# Side-chain changes in a nanobody designed against an Imm33-like domain

The target was an Imm33-like domain-containing protein from Gammaproteobacteria.

Target sequence: MTKEQILLCEKYSTEYYGIDFDQKVGIALQTLESEPLHALRHVDEKGTSGWFIWGGEFKDDSEFFQSLCGVHLHKYCPHILKYLALKPGYRIMIDRKGFEDIWFDNELIS

Starting nanobody, numbered sequentially rather than by an antibody scheme: QVQLVESGGGLVQPGRSLRLSCAASGYTRSSPAMAWYRQAPGKQRELVASIFSRDYTNYADSVKGRFTISRDNGKNTVYLQMNSLKPEDTAVYYCNVYFSDYWGQGTQVTVSS

In silico complex, binder last:
Amino acid sequence: MTKEQILLCEKYSTEYYGIDFDQKVGIALQTLESEPLHALRHVDEKGTSGWFIWGGEFKDDSEFFQSLCGVHLHKYCPHILKYLALKPGYRIMIDRKGFEDIWFDNELIS
Amino acid sequence: QVQLVESGGGLVQPGRSLRLSCAASGYTRSSPAMAWYRQAPGKQRELVASIFSRDYTNYADSVKGRFTISRDNGKNTVYLQMNSLKPEDTAVYYCNVYFSDYWGQGTQVTVSS
């Protein structure tokens, strides 16, 4: 896992900022078959990595995101794992056919 | 150490409004994902609203159109504007850094005629 994460961080010229295996992500589990996959990272805090992950359209529903320990992500969304060493402020939009749009959003950290 | 302090609760009549505030201290950061939960006596705590970027907010169906979550620019404060309050909204309201271990102590909202 770390090799792909390191290469991705090098591609985007940013430092490696991993997550601890016991940190949580917010993830919309029912949406993960929809594309594109989206992720964004808020500043990490005690217990959370700051990552929020969903597929397709964002939905205004208080039950949209579930909490998941990062160690379990490989079971639900393996395609996102290589991106999760990007530091807070990064946003990701990808699909399973090679589309990749990654950018930094200051609004997440300012 | 992060501390979250809720304020603005109280006793109000049905149909009135309250604005809750959640002040974060100990932060050097301005925009974490934030949530408001509520818990009525004998019930499980439920998510009421969350804000995880300025473009994304979520609301429980029971409060949509009546409650608005918002953020104060530059002050590490998150608000819950509660309009058209109903007796069913009676609960202790807690703010939380979304999906984290940081919780406030809660503020009581009582809606009663």
């Amino acid at each position: 896992m770390t090799k792909e994460q390191i290469l991705l961080c090098e591609k985007y010229s940013t430092e490696y900022y991993g997550i601890d295996f016991d940190q949580k992500v917010g993830i919309a589990l029912q949406t993960l078959e929809s594309e594109p996959l989206h992720a964004l990272r808020h500043v990490d805090e005690k217990g959370t990595s700051g990552w929020f992950i969903w597929g397709g359209e964002f939905k205004d529903d208080s039950e949209f995101f579930q909490s998941l320990c990062g160690v379990h992500l490989h079971k639900y969304c393996p395609h996102i794992l290589k991106y999760l060493a990007l530091k807070p402020g990064y946003r990701i939009m990808i699909d399973r056919k090679g589309f990749e749009d990654i950018w930094f959003d200051n609004e997440l950290i300012s | 150490q992060v501390q979250l302090v809720e304020s603005g609760g109280g006793l109000v009549q049905p149909g009135r409004s309250l604005r809750l505030s959640c002040a974060a201290s100990g932060y050097t950061r301005s925009s974490p994902a934030m949530a408001w939960y509520r818990q009525a006596p004998g019930k499980q705590r439920e998510l009421v609203a969350s804000i995880f970027s300025r473009d994304y907010t979520n609301y429980a169906d029971s409060v949509k159109g009546r409650f608005t979550i918002s953020r104060d620019n530059g002050k590490n404060t998150v608000y819950l504007q509660m309009n058209s309050l109903k007796p069913e909204d009676t609960a202790v309201y807690y703010c939380n850094v979304y999906f984290s271990d940081y919780w406030g102590q809660g503020t009581q909202v009582t809606v009663s005629s």

However plausible they appear, the structures and binding effects described here were computed, not measured.

## Trial 1: Pro32→Gln and Ser100→Thr

Pro32→Gln in CDR1, together with Ser100→Thr in CDR3, was strongly disfavored by the calculation. The original residues had only grazed the target, Pro32 at His42 and Ser100 at Glu45, Lys46 and Thr48, yet the variant could not be placed reliably. One or both may have mattered more for loop shape than for contact. The starting design was retained.

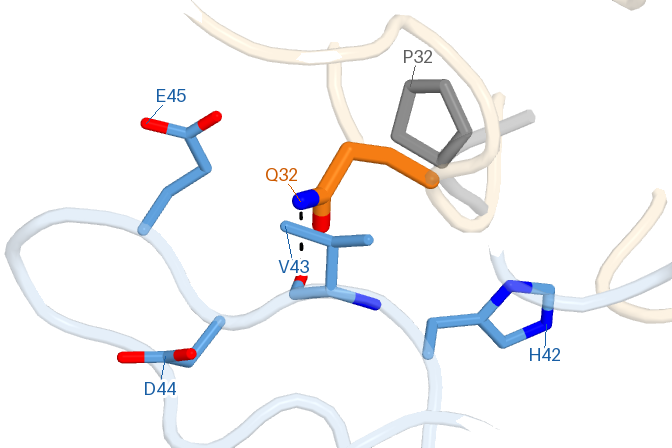
Pro32→Gln near target His42, Val43, Asp44 and Glu45, with the old side chain in gray, the new one in orange and target residues in blue. Only one of the repeated predictions is pictured each time, with dashes for its possible hydrogen bonds; the text goes by what most predictions agree on, which may be fewer bonds.

## Trial 2: Tyr27→Arg

Predicted affinity increased with Tyr27→Arg in CDR1. The tyrosine had rested against target Glu45, whereas the arginine made no persistent contact in this model, so direct contacts did not explain the gain. A positive charge near this acidic loop may have helped at longer range. The change was carried forward.

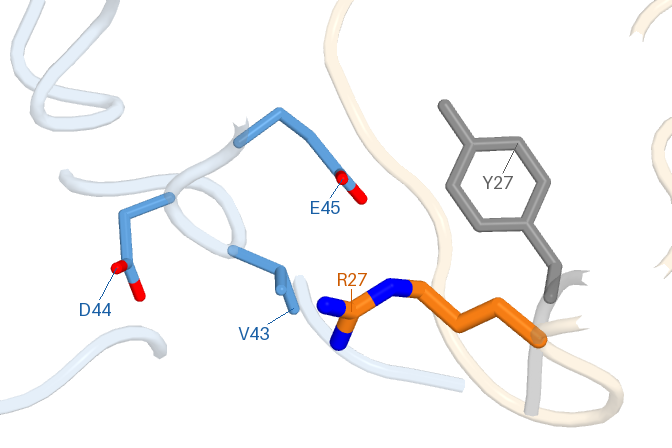
Tyr27→Arg beside target Val43, Asp44 and Glu45.

## Trial 3: Arg29→Leu and Phe99→Leu

Combining Arg29→Leu in CDR1 with Phe99→Leu in CDR3 was predicted to destabilize the complex. Neither residue at position 29 engaged the target consistently. Phe99, however, had lain across target Gly26, Phe52, Phe65, Gln66 and Ser67, and leucine kept only Phe52 while adding a backbone hydrogen bond to target Lys24. The binder's own Phe52 also lost contact with target Leu40 and Trp54. Both changes were discarded.

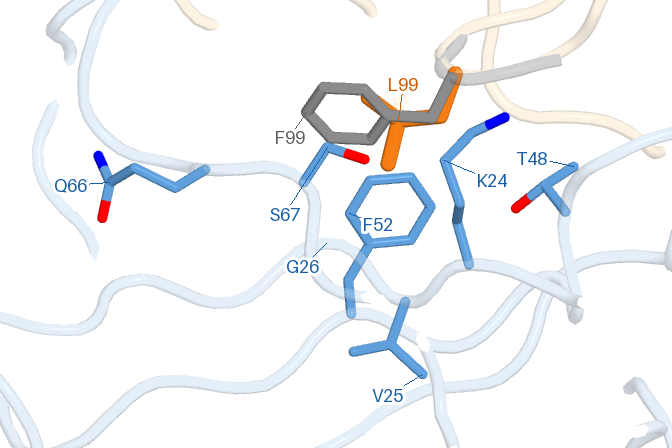
Phe99→Leu among target Lys24, Gly26, Phe52, Gln66 and Ser67.

## Trial 4: Phe99→Leu

On its own, Phe99→Leu also lowered predicted affinity relative to the best design so far. Leucine again reached only target Phe52, and binder Phe52 again drew away from target Leu40 and Trp54. Hydrophobicity alone thus seemed insufficient at position 99, probably because a small branched side chain cannot cover the same surface as a flat ring. Phenylalanine was kept.

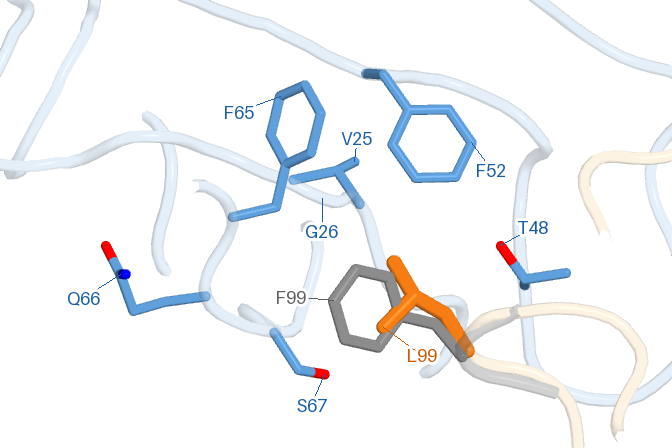
Phe99→Leu with target Gly26, Phe52, Phe65, Gln66 and Ser67.

## Trial 5: Tyr56→Leu and Ser100→Pro

The pair Tyr56→Leu in CDR2 and Ser100→Pro in CDR3 was predicted to be severely damaging. Tyr56 had packed against target Leu40, Trp54 and Phe58 and hydrogen-bonded to Arg91, while Ser100 had touched target Thr48. No dependable binding arrangement emerged for the variant. Losing the ring or constraining the CDR3 backbone could each have been responsible, and neither change was adopted.

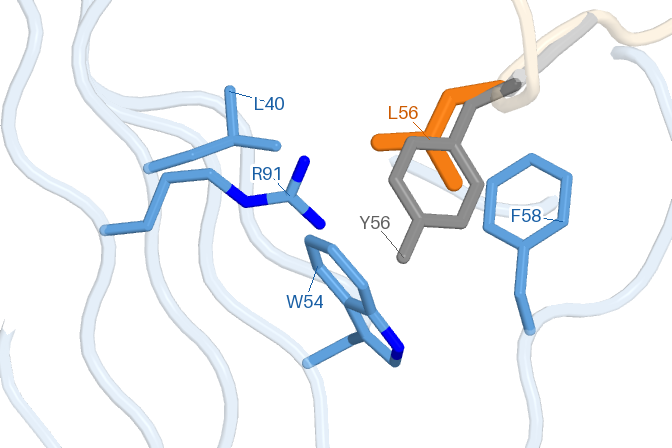
Tyr56→Leu, with the variant laid onto the earlier design's pose, beside target Leu40, Trp54, Phe58 and Arg91.

## Trial 6: Phe52→Met and Tyr56→Phe

The calculation favored the CDR2 changes Phe52→Met and Tyr56→Phe. Methionine preserved packing against target His42, Phe52, Phe58 and Phe65, gave up Leu40 and Trp54, and formed a backbone hydrogen bond to His42. Phe56 still covered target Leu40, Trp54 and Phe58, and packed against Arg91 in place of the former hydrogen bond.

A flexible thioether can fit well among aromatic rings, and the tyrosine hydroxyl appeared dispensable here, although the two contributions could not be separated. This variant became the best design so far.

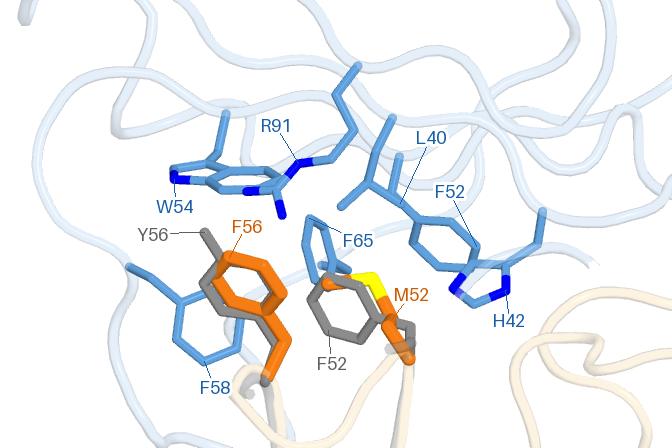
Phe52→Met and Tyr56→Phe against target Leu40, His42, Phe52, Trp54, Phe58, Phe65 and Arg91.

## Trial 7: Ser30→Thr and Asn58→Ile

Ser30→Thr in CDR1 and Asn58→Ile in CDR2 were predicted to be tolerated, with no clear gain. Position 30 remained peripheral. Asn58 had hydrogen-bonded to the backbone of target Lys59 and Asp61; isoleucine could not, but it extended the packing from target Phe58 and Asp61 to Ser62 and Phe65. Binder Lys64 and Asp101 gained salt bridges with target Asp60 and Lys24, respectively, while binder Tyr59 lost its backbone bond to target Ser62. Gains and losses may have cancelled, and the pair was not retained.

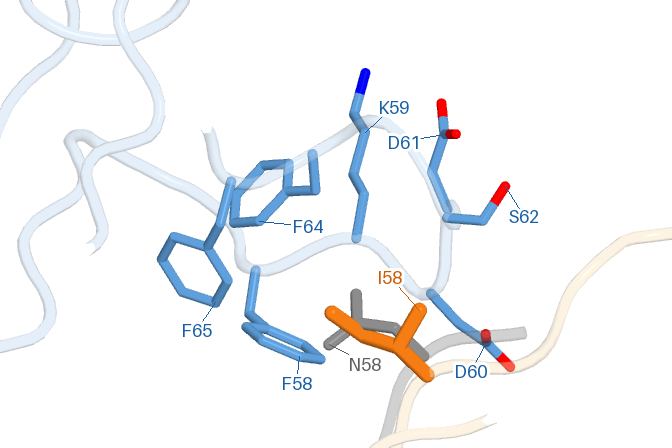
Asn58→Ile beside target Phe58, Lys59, Asp61, Ser62 and Phe65.

## Trial 8: Ala33→Thr and Tyr59→Lys

Predicted affinity decreased sharply with Ala33→Thr in CDR1 and Tyr59→Lys in CDR2. Alanine had packed against target His42 and Phe52; threonine kept Phe52 and hydrogen-bonded to His42. Lys59 preserved the backbone bonds to target Asp60 and Ser62 and added a salt bridge with Asp60, while binder Phe56 lost contact with target Arg91.

These contacts did not account for so large a decline. New polar interactions do not always repay the cost of displacing water, which may have applied here. Both changes were rejected.

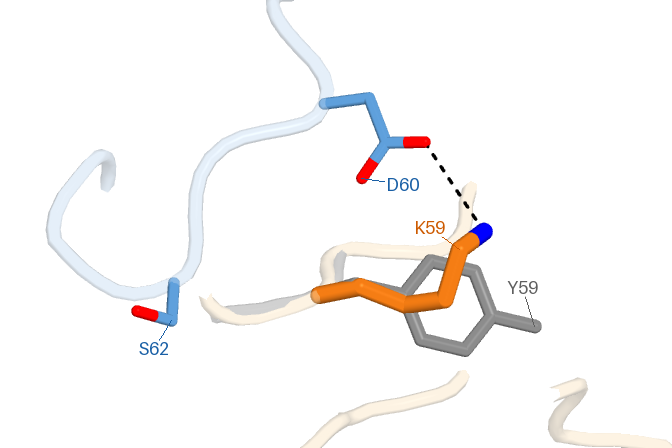
Tyr59→Lys near target Asp60 and Ser62.

## Trial 9: Ser53→Asn and Tyr102→His

With Ser53→Asn in CDR2 and Tyr102→His in CDR3, predicted affinity was essentially unchanged. Both residues at position 53 merely brushed target His42 and its surroundings. Tyr102 had packed against target Glu45 and Lys46, but the smaller histidine reached only Lys46, and binder Asp101 lost its backbone bond to that residue. This edge of the interface appeared to allow some variation. The best design so far remained in place.

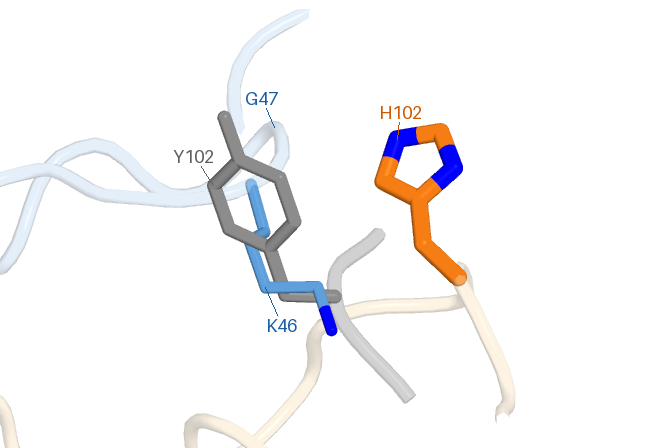
Tyr102→His near target Lys46 and Gly47, with the old binder laid onto the new pose.

## Trial 10: Ala33→Pro and Val97→Ile

Ala33→Pro in CDR1 and Val97→Ile in CDR3 were together predicted to stabilize the complex. Each kept its predecessor's partners: target His42 and Phe52 for Pro33, and target Glu45 for Ile97. Binder Met52 gained target Trp54 but stopped packing against His42 and Phe58. Binder Phe99 gained a backbone hydrogen bond to target Lys24, while binder Ser31 lost its bond to target His42.

Slightly larger nonpolar side chains may have filled the interface more snugly, and proline may have stiffened CDR1, but neither change was tested alone. Both were carried forward.

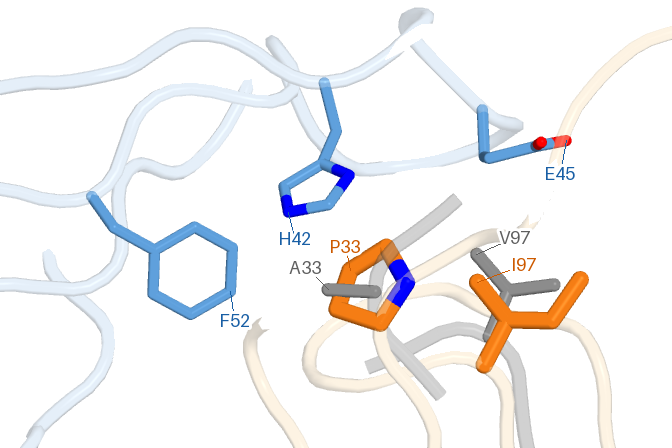
Ala33→Pro and Val97→Ile with target His42, Glu45 and Phe52.

## Trial 11: Ser30→Gly and Asp101→Asn

The calculation strongly disfavored Ser30→Gly in CDR1 paired with Asp101→Asn in CDR3. Gly30 gained a backbone hydrogen bond with target Ile109. Asp101 had packed against target Lys46 and bonded to its backbone, whereas asparagine scarcely reached it, and binder Phe99 lost its bond to target Lys24. Removing a negative charge near these lysines was a plausible cause, as was the flexibility introduced by glycine. The variant was set aside.

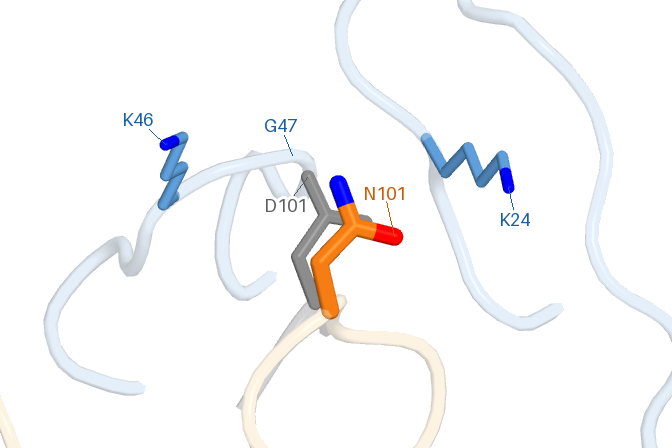
Asp101→Asn near target Lys24, Lys46 and Gly47.

## Trial 12: Asn58→Arg and Tyr102→Phe

A large decrease in predicted affinity followed Asn58→Arg in CDR2 and Tyr102→Phe in CDR3. Arginine spread along target Phe58, Lys59, Asp60 and Asp61, but lost the hydrogen bond to the Asp61 backbone and formed no salt bridge. Phe102 kept the tyrosine's contacts. Binder Met52 meanwhile lost its bond to target His42 and its packing against Trp54. The bulky arginine may have shifted CDR2, though its effect was not isolated. Neither change was kept.

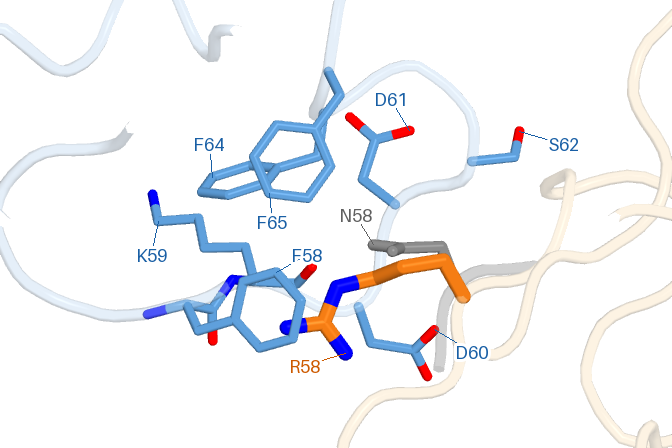
Asn58→Arg along target Phe58, Lys59, Asp60 and Asp61.

## Trial 13: Ser53→Gly and Ser100→Arg

Introducing Ser53→Gly in CDR2 with Ser100→Arg in CDR3 was predicted to destabilize the complex substantially. Both serines had made only glancing contacts. Gly53 formed a backbone hydrogen bond to target His42, but neighboring Met52 lost its own, along with packing against target Trp54. Arg100 did little more than graze target Thr48, and binder Asp101 lost its backbone bond to target Lys46. Despite added contacts at binder Ser31 and Phe56, both loops appeared disturbed, and the serines were retained.

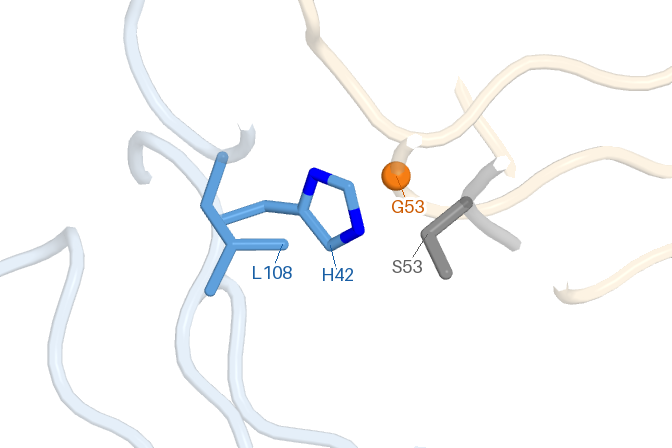
Ser53→Gly near target His42 and Leu108.

## Trial 14: Arg27→Trp and Met52→Thr

Arg27→Trp in CDR1 and Met52→Thr in CDR2 were jointly predicted to be highly damaging. In the best design so far, Arg27 formed a salt bridge with target Glu45, and Met52 packed against target Leu40, Phe52, Trp54 and Phe65. The variant had no reliable pose. Threonine was probably too short and polar for that hydrophobic patch, but replacing the arginine could also have contributed. The pair was dropped.

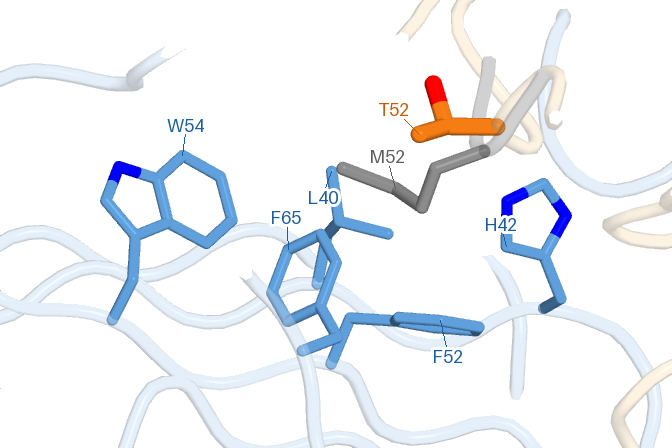
Met52→Thr, with the variant laid onto the earlier design's pose, among target Leu40, His42, Phe52, Trp54 and Phe65.

## Trial 15: Phe99→Leu

Applied to the best design so far, Phe99→Leu in CDR3 decreased predicted affinity steeply. Leucine kept the backbone bond to target Lys24 and packing against Phe52 and Ser67, but lost Gly26, Phe65 and Gln66. Binder Arg29 also left target Val43. The improvements made elsewhere had apparently not reduced the need for the ring, and Phe99 stayed.

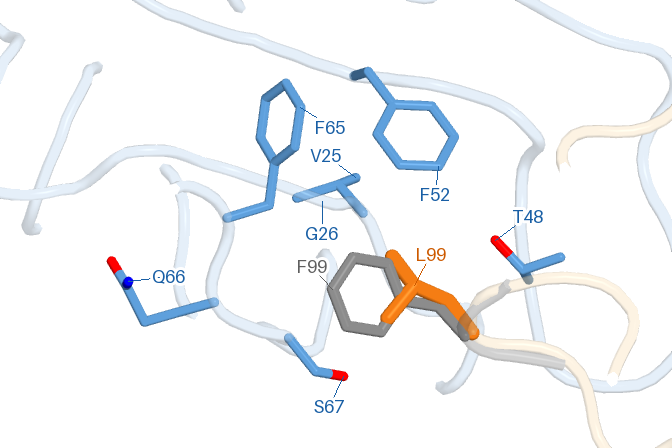
Phe99→Leu facing target Gly26, Phe52, Phe65, Gln66 and Ser67.

## Trial 16: Arg29→Ile and Arg54→Gln

Arg29→Ile in CDR1 combined with Arg54→Gln in CDR2 was heavily disfavored by the calculation. Arg29 had packed against target Val43, and Arg54 had formed a salt bridge with the helical target residue Glu107. Neither replacement made lasting contact, and binder Met52 and Phe56 both lost target Trp54. Charge pairing at the rim may have helped seat the hydrophobic center, although the two changes could not be weighed separately. Both arginines were kept.

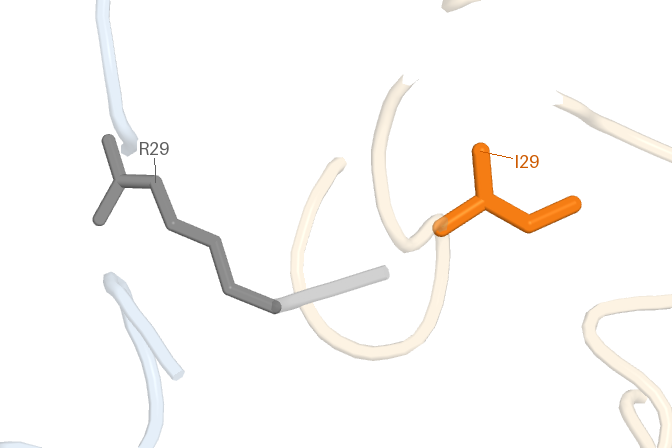
Arg29→Ile, with the old binder laid onto the new pose and no target residue close enough to be drawn.

## Trial 17: Phe99→His

The single CDR3 change Phe99→His was predicted to destabilize the complex severely. Histidine still packed against target Gly26, Phe52, Phe65 and Ser67, but lost Gln66 and the backbone bond to Lys24. Its smaller, more polar ring was probably a poor match for the target's phenylalanines. Taken with the leucine trials, this suggested that the site needed both a broad ring and a nonpolar surface. The change was not adopted.

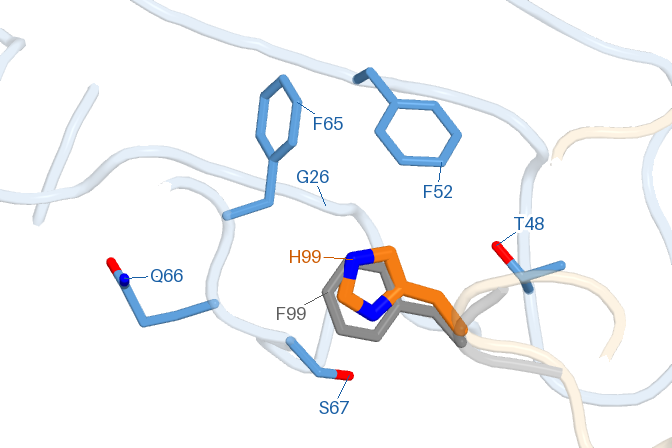
Phe99→His against target Gly26, Phe52, Phe65, Gln66 and Ser67.

## Trial 18: Phe56→Tyr and Tyr98→Arg

Predicted affinity decreased with Phe56→Tyr in CDR2 and Tyr98→Arg in CDR3. Tyr56 kept target Trp54 and Phe58, and regained Leu40 and the hydrogen bond to Arg91. Arg98 packed against target Phe52, as the tyrosine had. Binder Met52, however, lost target Leu40 and Trp54. The cost may have come from that looser packing or from placing a charge beside the hydrophobic patch. Neither change was carried forward.

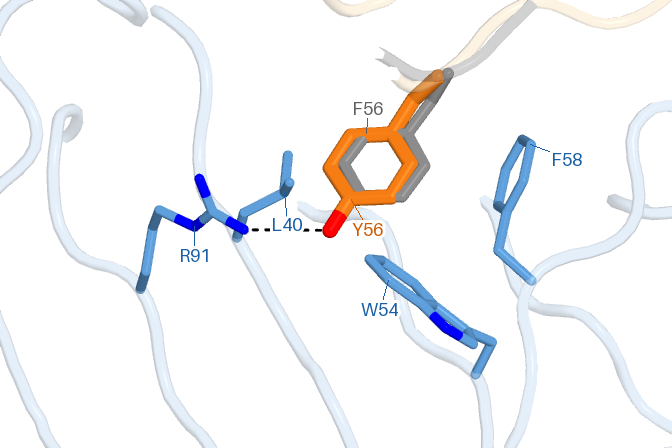
Phe56→Tyr with target Leu40, Trp54, Phe58 and Arg91.

## Trial 19: Arg27→Ser and Ser31→Asn

The CDR1 changes Arg27→Ser and Ser31→Asn were predicted to be roughly neutral. Serine gave up the salt bridge with target Glu45. Asn31 kept the backbone bond with target Ser110, while its side chain bonded to the backbone of Glu107 instead of Ser110, and binder Ser30 gained a backbone bond with target Ser110. Either these bonds compensated or the salt bridge contributed little. The best design so far was retained.

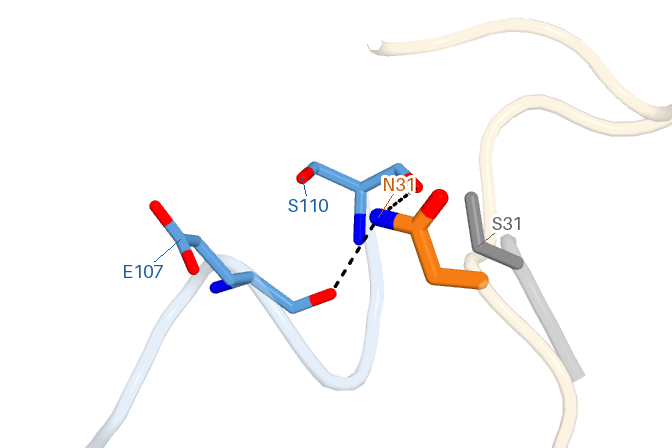
Ser31→Asn beside target Glu107 and Ser110.

## The final design

The best design overall came from trial 10 and carried Tyr27→Arg, Ala33→Pro, Phe52→Met, Tyr56→Phe and Val97→Ile. The calculation favored it over the starting nanobody by a wide margin, and its interface was predicted with confidence.

Final sequence: QVQLVESGGGLVQPGRSLRLSCAASGRTRSSPPMAWYRQAPGKQRELVASIMSRDFTNYADSVKGRFTISRDNGKNTVYLQMNSLKPEDTAVYYCNIYFSDYWGQGTQVTVSS

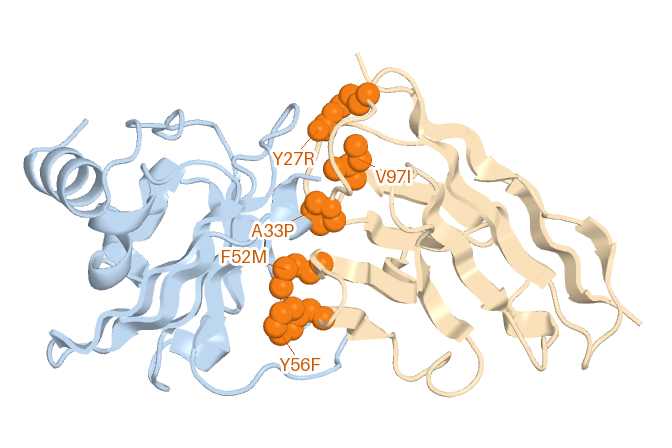
The final complex, with the target in pale blue, the binder in pale orange and side chains that differ from the start as orange spheres.

## What the predictions favored against this target

The predictions favored nonpolar coverage of the patch formed by target Leu40, Phe52, Trp54, Phe58 and Phe65. The clearest requirement was phenylalanine at binder position 99, where leucine and histidine were each damaging alone. Position 52 suited a long hydrophobic side chain and position 56 an aromatic ring, with methionine and phenylalanine the preferred pair. Tyr98 also lay on target Phe52, and the nonpolar Pro33 and Ile97 were favored together.

Around this center, the favored design matched charges, with binder Arg54 at target Glu107 and binder Asp101 beside target Lys46. Arginine was preferred to tyrosine at binder position 27, although its salt bridge with target Glu45 did not appear essential. Binder Asn58, Tyr59 and Lys64 hydrogen-bonded to the target loop from Lys59 to Ser62, and binder Ser31 to target Ser110.

The predictions argued against smaller or more polar side chains on the hydrophobic patch, and against assuming that an added hydrogen bond or salt bridge would help. They also suggested caution in replacing binder Pro32 or Ser100, or in placing glycine at positions 30 and 53. Every such variant was strongly disfavored, although each carried a second change.